Mutating a minibinder against a RelE/ParE family toxin

The target is a type II toxin-antitoxin system RelE/ParE family toxin from Lentisphaerota.

Target sequence: MLEPTRKKRYTELSRVTAFMQEQSKEVQHEYADIVDELERNGRLSMPTGEKVDSTLFAIRVIQAGNVRVFYVYGKGNNIYGLHGYVKKTQQIPAKGKKLAEEIVKLLRKEGLL

Starting binder sequence: MPESRSEFNRRAFRILDRFFDEVFAANPDYEEDSEPFFREFPRQFREPFRRFLEELRRELRAQ

The two are predicted to dock like this:
């Protein structure tokens, strides 16, 4: 069986990795499968992906838990994972979203987006 | 194998990641409210990033 060509490469901040390591093994496995889909196809769609705004997207881990990871598309066929959180309500946590937005501004200033 | 633009950008991202880790470990309050950090310390990201860019460009030109 031939493996499909990957369209994009997903890289995440170390803090996202640490956050995911705190989650159950089932969440981690589902997350890994979604990341694999994202890299192979270059995008996600509902239910595993959500467009938050014109720049920010979210991975949605929904079968094993209720976990989200903000991500953005960057230059050179890169995707960057910026912030993970456990969704406890329907509202996106303001501090986490603001952190992701500030990282986006920095990435743009440094020419990565 | 020569480093592509994609690989270059990934390495740049990892340098910024390391810098984030160091700053937020030393300043936990910035994790909760990062606006003062991003306003006051933009040089902290740019200088390591510029050194990385120049080093990498030298490798690309040496191909």
């Amino acid at each position: 069986m031939l493996e499909p060509t990957r369209k994009k490469r997903y890289t995440e901040l170390s803090r996202v990795t640490a956050f995911m390591q705190e989650q159950s093994k089932e969440v981690q496995h589902e997350y890994a499968d979604i990341v694999d889909e994202l890299e192979r196809n270059g995008r996600l769609s509902m239910p595993t992906g959500e467009k938050v705004d014109s720049t920010l997207f979210a991975i949605r881990v929904i079968q094993a838990g209720n976990v989200r990871v903000f991500y953005v598309y960057g230059k050179g066929n890169n995707i960057y994972g910026l912030h993970g959180y456990v969704k406890k309500t329907q509202q996106i946590p303001a501090k986490g979203k603001k952190l992701a937005e500030e990282i986006v501004k920095l990435l743009r200033k440094e020419g990565l987006l | 194998m020569p480093e592509s633009r994609s690989e270059f950008n990934r390495r740049a991202f990892r340098i910024l990641d390391r810098f984030f880790d160091e700053v937020f470990a030393a300043n936990p309050d910035y994790e909760e409210d990062s606006e003062p950090f991003f306003r006051e310390f933009p040089r902290q990201f740019r200088e390591p990033f510029r050194r990385f860019l120049e080093e990498l460009r030298r490798e690309l030109r040496a191909q």

Every structure and every verdict on binding here comes from computation, not measurement.

Round 1 tries p.Phe45Leu in the binder's second helix, where Phe45 has no consistent contact with the target. My read of the prediction is a large loss in affinity, so the starting design remains the baseline, the best design so far. The variant cannot be placed reliably on the target. Perhaps, in this sequence, the ring supports the binder's own fold, but the contacts offer no explanation.

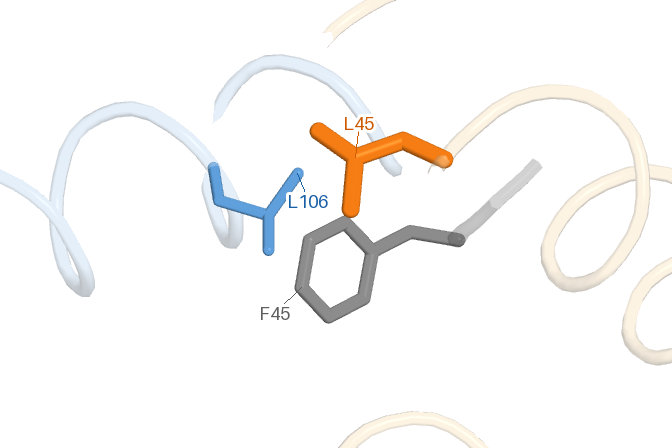
Binder mutation p.Phe45Leu is overlaid on the earlier pose near target Leu106, with the old side chain gray, the new one orange and the target blue. These views use one predicted model apiece and draw its polar contacts as dashes; the description keeps to bonds found in a majority of the models.

Round 2 makes p.Phe52Glu, replacing another second-helix ring that does not regularly touch the target. Bearing this substitution, the binder is predicted to bind more strongly, and it becomes the baseline. Glu52 also stays off the target, but binder Asn9 gains a backbone hydrogen bond to target Tyr80, and binder Phe38 meets target Ile103. The benefit is presumably indirect, through how the helices settle.

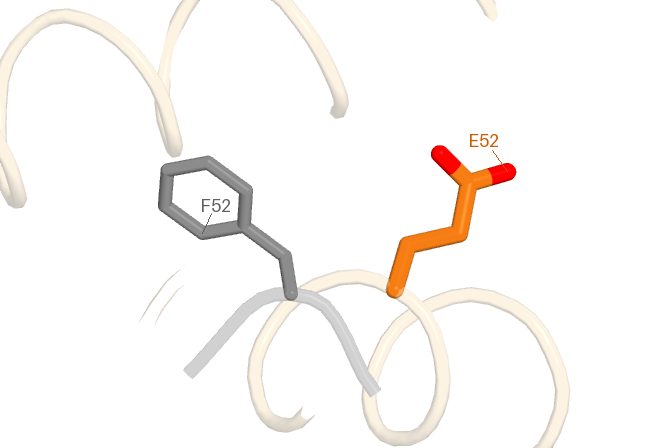
Binder mutation p.Phe52Glu is shown, with no target residue near enough to draw.

Round 3 pairs p.Ser6Glu with p.Leu16Ile in the first helix. Binder Ser6 hydrogen-bonds to target Gly76 and Asn78, while binder Leu16 rests against target Leu106 and Leu107. With both engineered in, the target is expected to find the binder a looser partner, and neither is kept. Glu6 only grazes the serine's partners, and Ile16 lies against target Leu107 and Glu110. Glutamate may be too long for that close approach, although the branched isoleucine could share the blame.

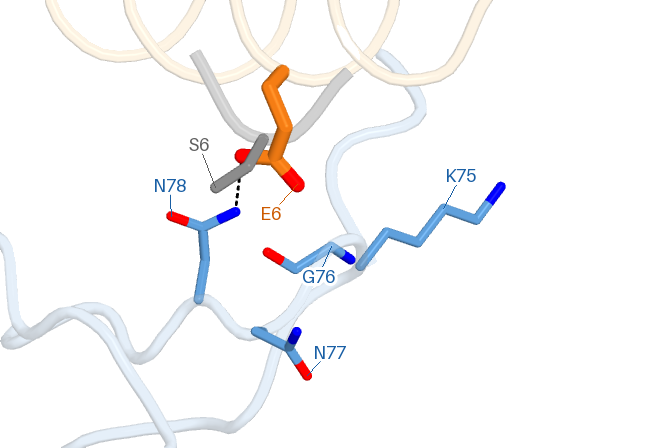
Binder mutation p.Ser6Glu is shown beside target Lys75, Gly76, Asn77 and Asn78.

Round 4 combines p.Arg10Asn and p.Phe13Ser in the first helix. Binder Arg10 lies against the like-charged target Arg9, and binder Phe13 nestles among target Thr11, Glu12, Leu13, Tyr80, Leu82 and Leu107. Following these mutations, the complex shows severely impaired predicted binding, and the baseline stands. No dependable bound arrangement emerges. A small polar serine probably cannot fill the ring's largely hydrophobic pocket, though its effect is not separated from that of Asn10.

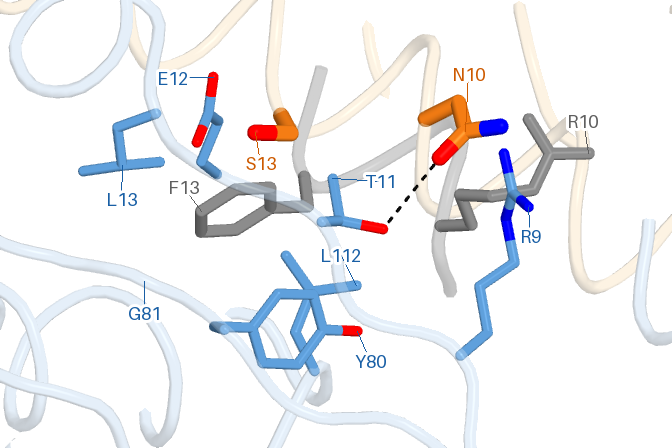
Binder mutations p.Phe13Ser and p.Arg10Asn are shown with target residues including Arg9, Thr11, Leu13 and Tyr80.

Round 5 introduces p.Pro42Met in the second helix, where the proline has no regular target partner. The variant's computed affinity is similar to the baseline's, and it is not adopted. Met42 reaches target Lys109, and binder Ser34 meets target Leu99. Touching a flexible lysine may bury too little surface to matter.

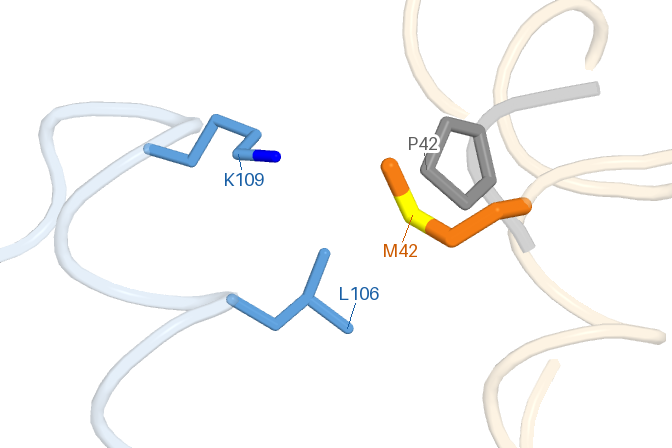
Binder mutation p.Pro42Met is shown near target Leu106 and Lys109.

Round 6 joins p.Arg14Lys with p.Phe49Met. Binder Arg14, in the first helix, sits near target Arg9, and binder Phe49, in the second, leans on target Glu110. Given both, the binder is predicted to bind worse, so they are dropped. Lys14 has no lasting contact, while Met49 still touches target Glu110, now joined by binder Leu53. Binder Ser6, Phe13 and Leu16 lose contacts with target Asn78, Leu82 and Leu106, respectively, suggesting that one mutation or both unsettle the first helix.

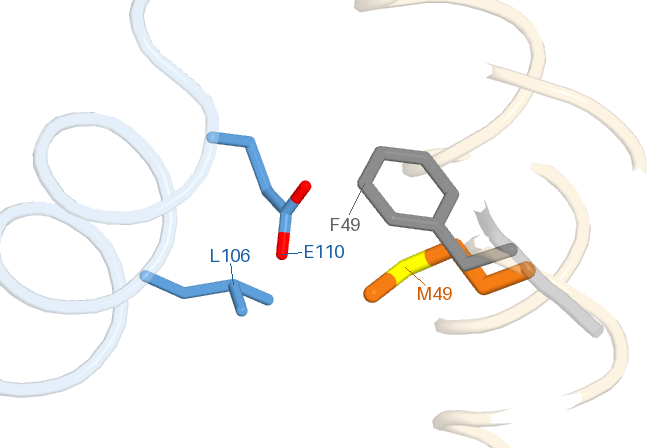
Binder mutation p.Phe49Met is shown near target Leu106 and Glu110.

Round 7 tests p.Ser6His with p.Asp17Ile in the first helix. Binder Ser6 bonds to target Gly76 and Asn78, while binder Asp17 touches target Leu13 and hydrogen-bonds to both the backbone and side chain of target Ser14. I read the prediction as a large loss in affinity, and the baseline holds. The variant's position on the target is uncertain. Isoleucine's side chain cannot accept hydrogen bonds and histidine may crowd the target's Gly76 loop, so either could be responsible.

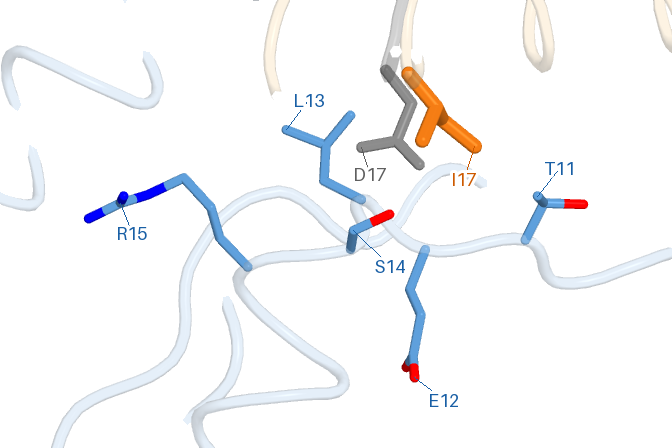
Binder mutation p.Asp17Ile is shown beside target residues Thr11 through Arg15.

Round 8 makes p.Arg46Tyr in the second helix. Binder Arg46 forms a salt bridge with target Glu110 but also lies against the positive target Lys109. Bearing tyrosine, the binder has essentially unchanged predicted strength, and arginine stays. Tyr46 hydrogen-bonds to target Glu110, while contacts elsewhere come and go. Removing an attraction and a repulsion together plausibly evens out.

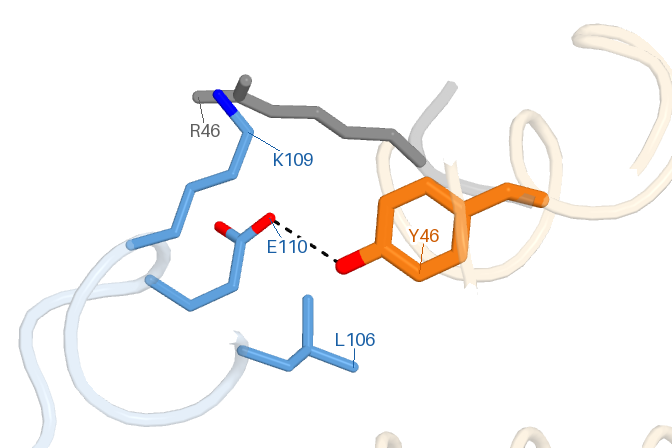
Binder mutation p.Arg46Tyr is shown with target Leu106, Lys109 and Glu110.

Round 9 brings p.Phe13Ile and p.Phe49Leu, replacing the binder's ring in the pocket by target Leu13 and Tyr80 and its ring against target Glu110. With these built in, the target is expected to find a much looser partner, and both are discarded. Ile13 reaches only target Leu13 and Tyr80, Leu49 just brushes target Glu110, and binder Ser6 loses its hold. The smaller side chains probably cover too little surface, though their shares of the loss are unknown.

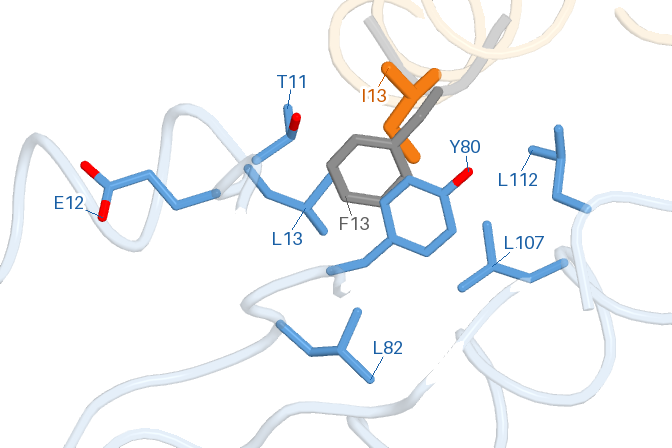
Binder mutation p.Phe13Ile is shown among target residues including Leu13, Tyr80, Leu82 and Leu107.

Round 10 changes that pocket residue alone, with p.Phe13Leu. Following this mutation, the modelled complex shows impaired binding, so phenylalanine stays. The binder's new leucine keeps target Thr11, Leu13 and Tyr80 but misses Glu12, Leu82 and Leu107. Being hydrophobic is apparently not enough here: the pocket seems to need the reach and flat face of a ring.

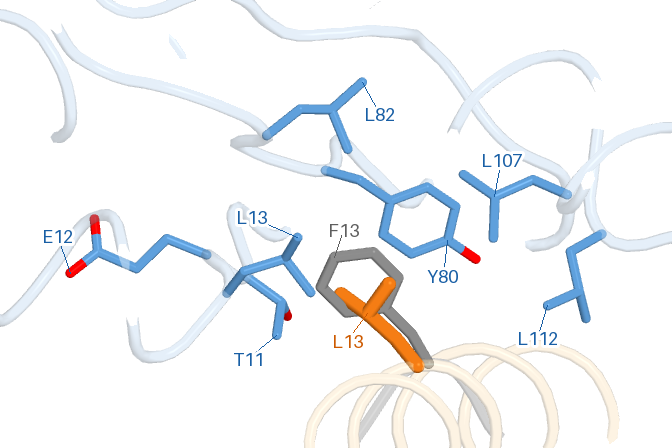
Binder mutation p.Phe13Leu is shown among target residues including Thr11, Leu13, Tyr80 and Leu107.

Round 11 couples p.Ala12Gly with p.Ala62Arg. Binder Ala12, in the first helix, touches target Leu112, whereas binder Ala62, at the end of the second, has no regular partner. The variant's computed affinity is higher, and it becomes the baseline. Gly12 hardly reaches target Leu112 and Arg62 stays off the target, while binder Phe38 gains target Leu106 and binder Asn9 loses target Leu112. These contacts do not explain the gain or assign it to either mutation.

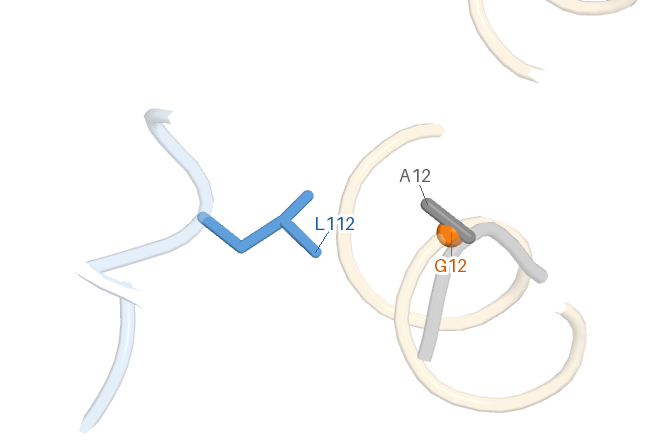
Binder mutation p.Ala12Gly is shown beside target Leu112.

Round 12 tries p.Phe13Met and p.Phe20Ile, altering the binder's pocket ring and a first-helix ring that touches target Ile103. Given this pair, the binder is expected to bind far worse, and the baseline is unchanged. Met13 retains only target Leu13, Tyr80 and Leu107. Ile20 still meets target Ile103, but binder Phe38 loses both that residue and target Leu106. An underfilled pocket is again plausible, with a possible contribution from Ile20.

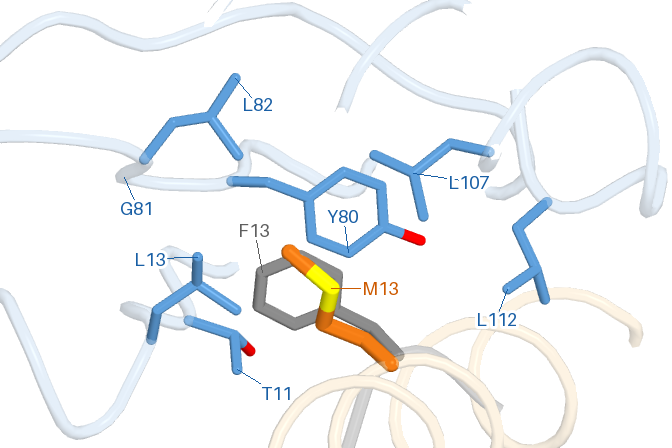
Binder mutation p.Phe13Met is shown among target residues including Leu13, Tyr80, Leu82 and Leu107.

Round 13 combines p.Phe13Tyr in the pocket with p.Arg14Lys next door, where the binder's arginine skims target Thr11. My read is a large predicted loss in affinity, and neither is retained. Tyr13 keeps most of the ring's partners and hydrogen-bonds to the backbone of target Gly81, but loses target Leu82. Lys14 settles against target Thr11. Burying a hydroxyl may cost more than its bond repays, although Lys14, also present in round 6, cannot be cleared.

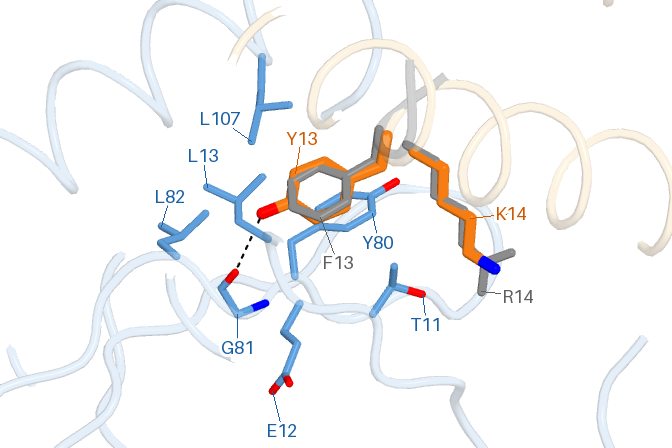
Binder mutations p.Phe13Tyr and p.Arg14Lys are shown with target residues including Thr11, Tyr80, Gly81 and Leu82.

Round 14 makes p.Leu53Met in the second helix, where the leucine only grazes target Glu110. Bearing methionine, the binder is predicted to bind more strongly, giving a new baseline. Met53 lies against target Glu110, and the binder repositions. Binder Phe8 and Asn9 gain target Leu112 and binder Phe24 gains target Leu99, while binder Ser6 releases target Gly76 and Asn78. The longer, flexible side chain may favor a seating with more hydrophobic contact.

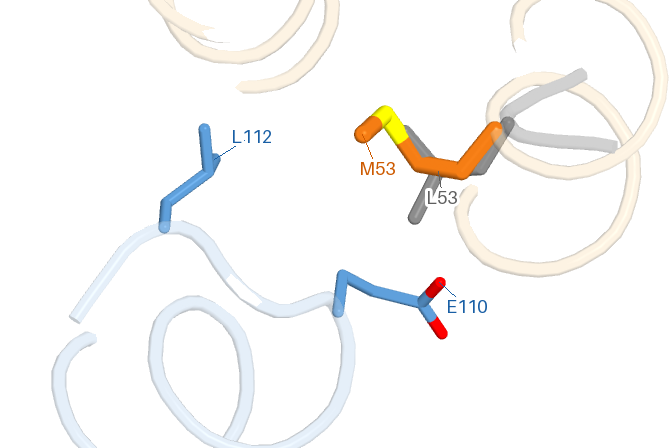
Binder mutation p.Leu53Met is shown near target Glu110 and Leu112, with the old binder overlaid on the new pose.

Round 15 pairs p.Asn9Leu with p.Ser34Val. Binder Asn9, in the first helix, hydrogen-bonds to the backbone of target Lys75 and touches target Leu112, while binder Ser34, in the second, contacts target Lys95. With both installed, the target is expected to find a far looser partner, so they are set aside. Leu9 touches the same residues without the hydrogen bond, and Val34 just brushes target Lys98. Binder Ser6 regains its bonds, but binder Tyr30 loses its contact with target Lys95, and binder Glu31 its salt bridge there. Lost polar interactions at either site could account for the drop.

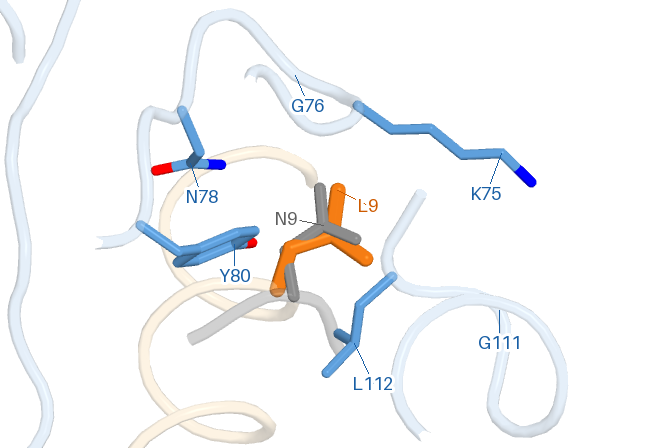
Binder mutation p.Asn9Leu is shown with target residues including Lys75, Asn78, Tyr80 and Leu112.

Round 16 tests p.Phe20Leu with p.Phe45Leu. In this baseline, binder Phe20 contacts target Leu99 and Ile103, and binder Phe45 contacts target Leu106. Following both mutations, the complex shows improved predicted binding, and both carry forward. Leu20 fits against target Leu13 and Ile103, Leu45 keeps target Leu106, and binder Asp21 gains a hydrogen bond to target Ser14. Recall that p.Phe45Leu alone fared very badly in round 1. The shifted pose, the intervening mutations or Leu20 may now accommodate it, so a verdict on one sequence need not transfer to another.

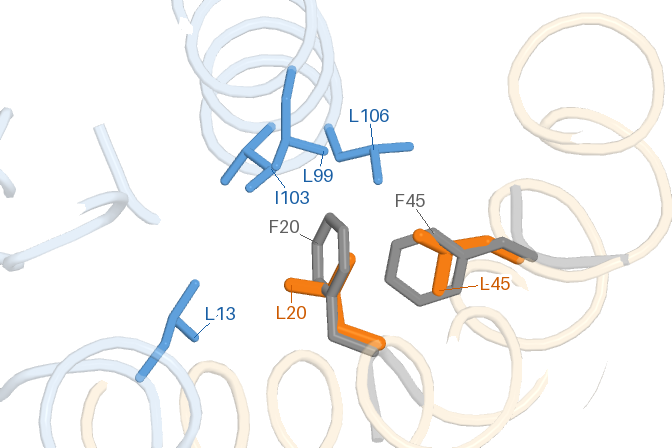
Binder mutations p.Phe20Leu and p.Phe45Leu are shown with target Leu13, Leu99, Ile103 and Leu106.

Round 17 applies p.Leu45Tyr to the binder leucine now resting on target Leu106. The variant's computed affinity is far lower than the baseline's, and leucine stays. Tyr45 makes no lasting target contact. Despite some new contacts elsewhere, binder Asp21 loses its bond to target Ser14, and binder Tyr30 and Glu31 lose interactions with target Lys95. A ring with a polar tip may sit poorly in this hydrophobic spot and disturb the wider fit.

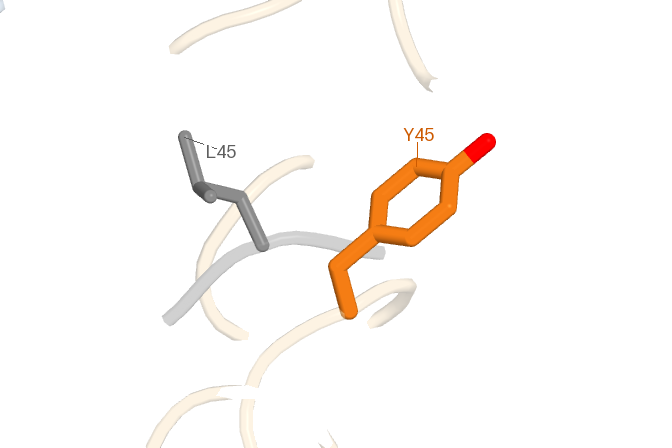
Binder mutation p.Leu45Tyr is shown with the old binder overlaid on the new pose and no target residue near enough to draw.

Round 18 makes p.Phe38Tyr in the second helix, where the ring lies across target Lys98, Leu99 and Glu102. Given tyrosine, the binder is predicted to bind about as before, and the baseline stands. Tyr38 keeps target Lys98 and Glu102 and hydrogen-bonds to the backbone of target Leu99, while binder Ser34 loses target Lys95. These partly charged surroundings probably tolerate a hydroxyl without rewarding it.

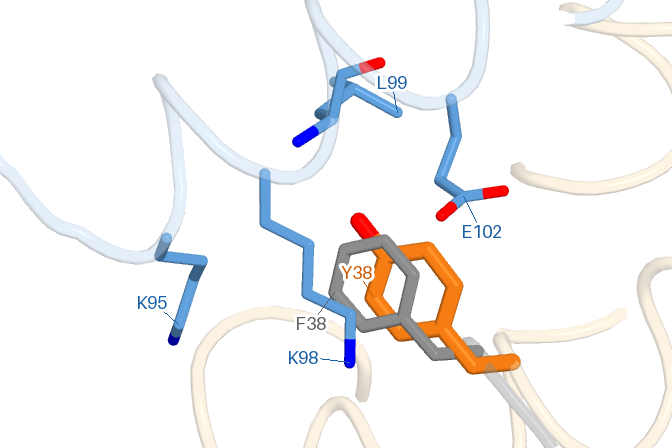
Binder mutation p.Phe38Tyr is shown with target Lys95, Lys98, Leu99 and Glu102.

The best design overall is the baseline from round 16, carrying p.Ala12Gly, p.Phe20Leu, p.Phe45Leu, p.Phe52Glu, p.Leu53Met and p.Ala62Arg. Its predicted binding is far better than the starting design's, and its interface is modelled with confidence.

Final binder sequence: MPESRSEFNRRGFRILDRFLDEVFAANPDYEEDSEPFFREFPRQLREPFRREMEELRRELRRQ

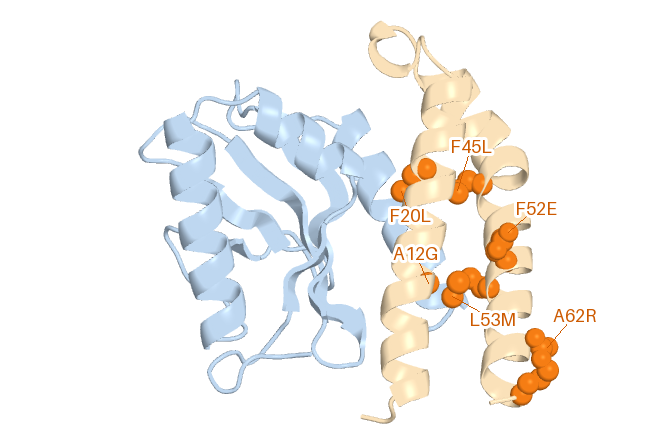
The whole final complex is shown with the target pale blue, the binder pale orange and the side chains that differ from the start as orange spheres.

The predictions favor, above all, phenylalanine at binder position 13, filling the pocket formed by target Thr11, Glu12, Leu13, Tyr80 and Leu107. Every variant replacing it fares worse, although only leucine is tested alone. They also favor hydrogen-bonding side chains on either side: binder Asn9 for the backbone of target Lys75, and binder Asp17, joined by Asp21, for target Ser14. Hydrophobic replacements at 9 and 17 look best avoided, as does lysine at 14, though that evidence comes from paired mutations.

Along the target's helix, the predictions favor hydrophobic cover. Binder Leu16 meets target Leu107, binder Leu20 meets target Ile103, and binder Leu45 meets target Leu106, a spot where tyrosine should be avoided. Either phenylalanine or tyrosine serves at binder position 38. At one end of that helix, binder Glu31 pairs with target Lys95; at the other, binder Phe49 and Met53 lie against target Glu110 while binder Arg57 supplies a salt bridge. Away from the interface, glutamate is preferred to phenylalanine at binder position 52. New contacts from positions 42 and 46 bring no predicted gain, so the favored design is one that keeps the pocket filled, the flanking hydrogen bonds intact and the target's hydrophobic helix face covered.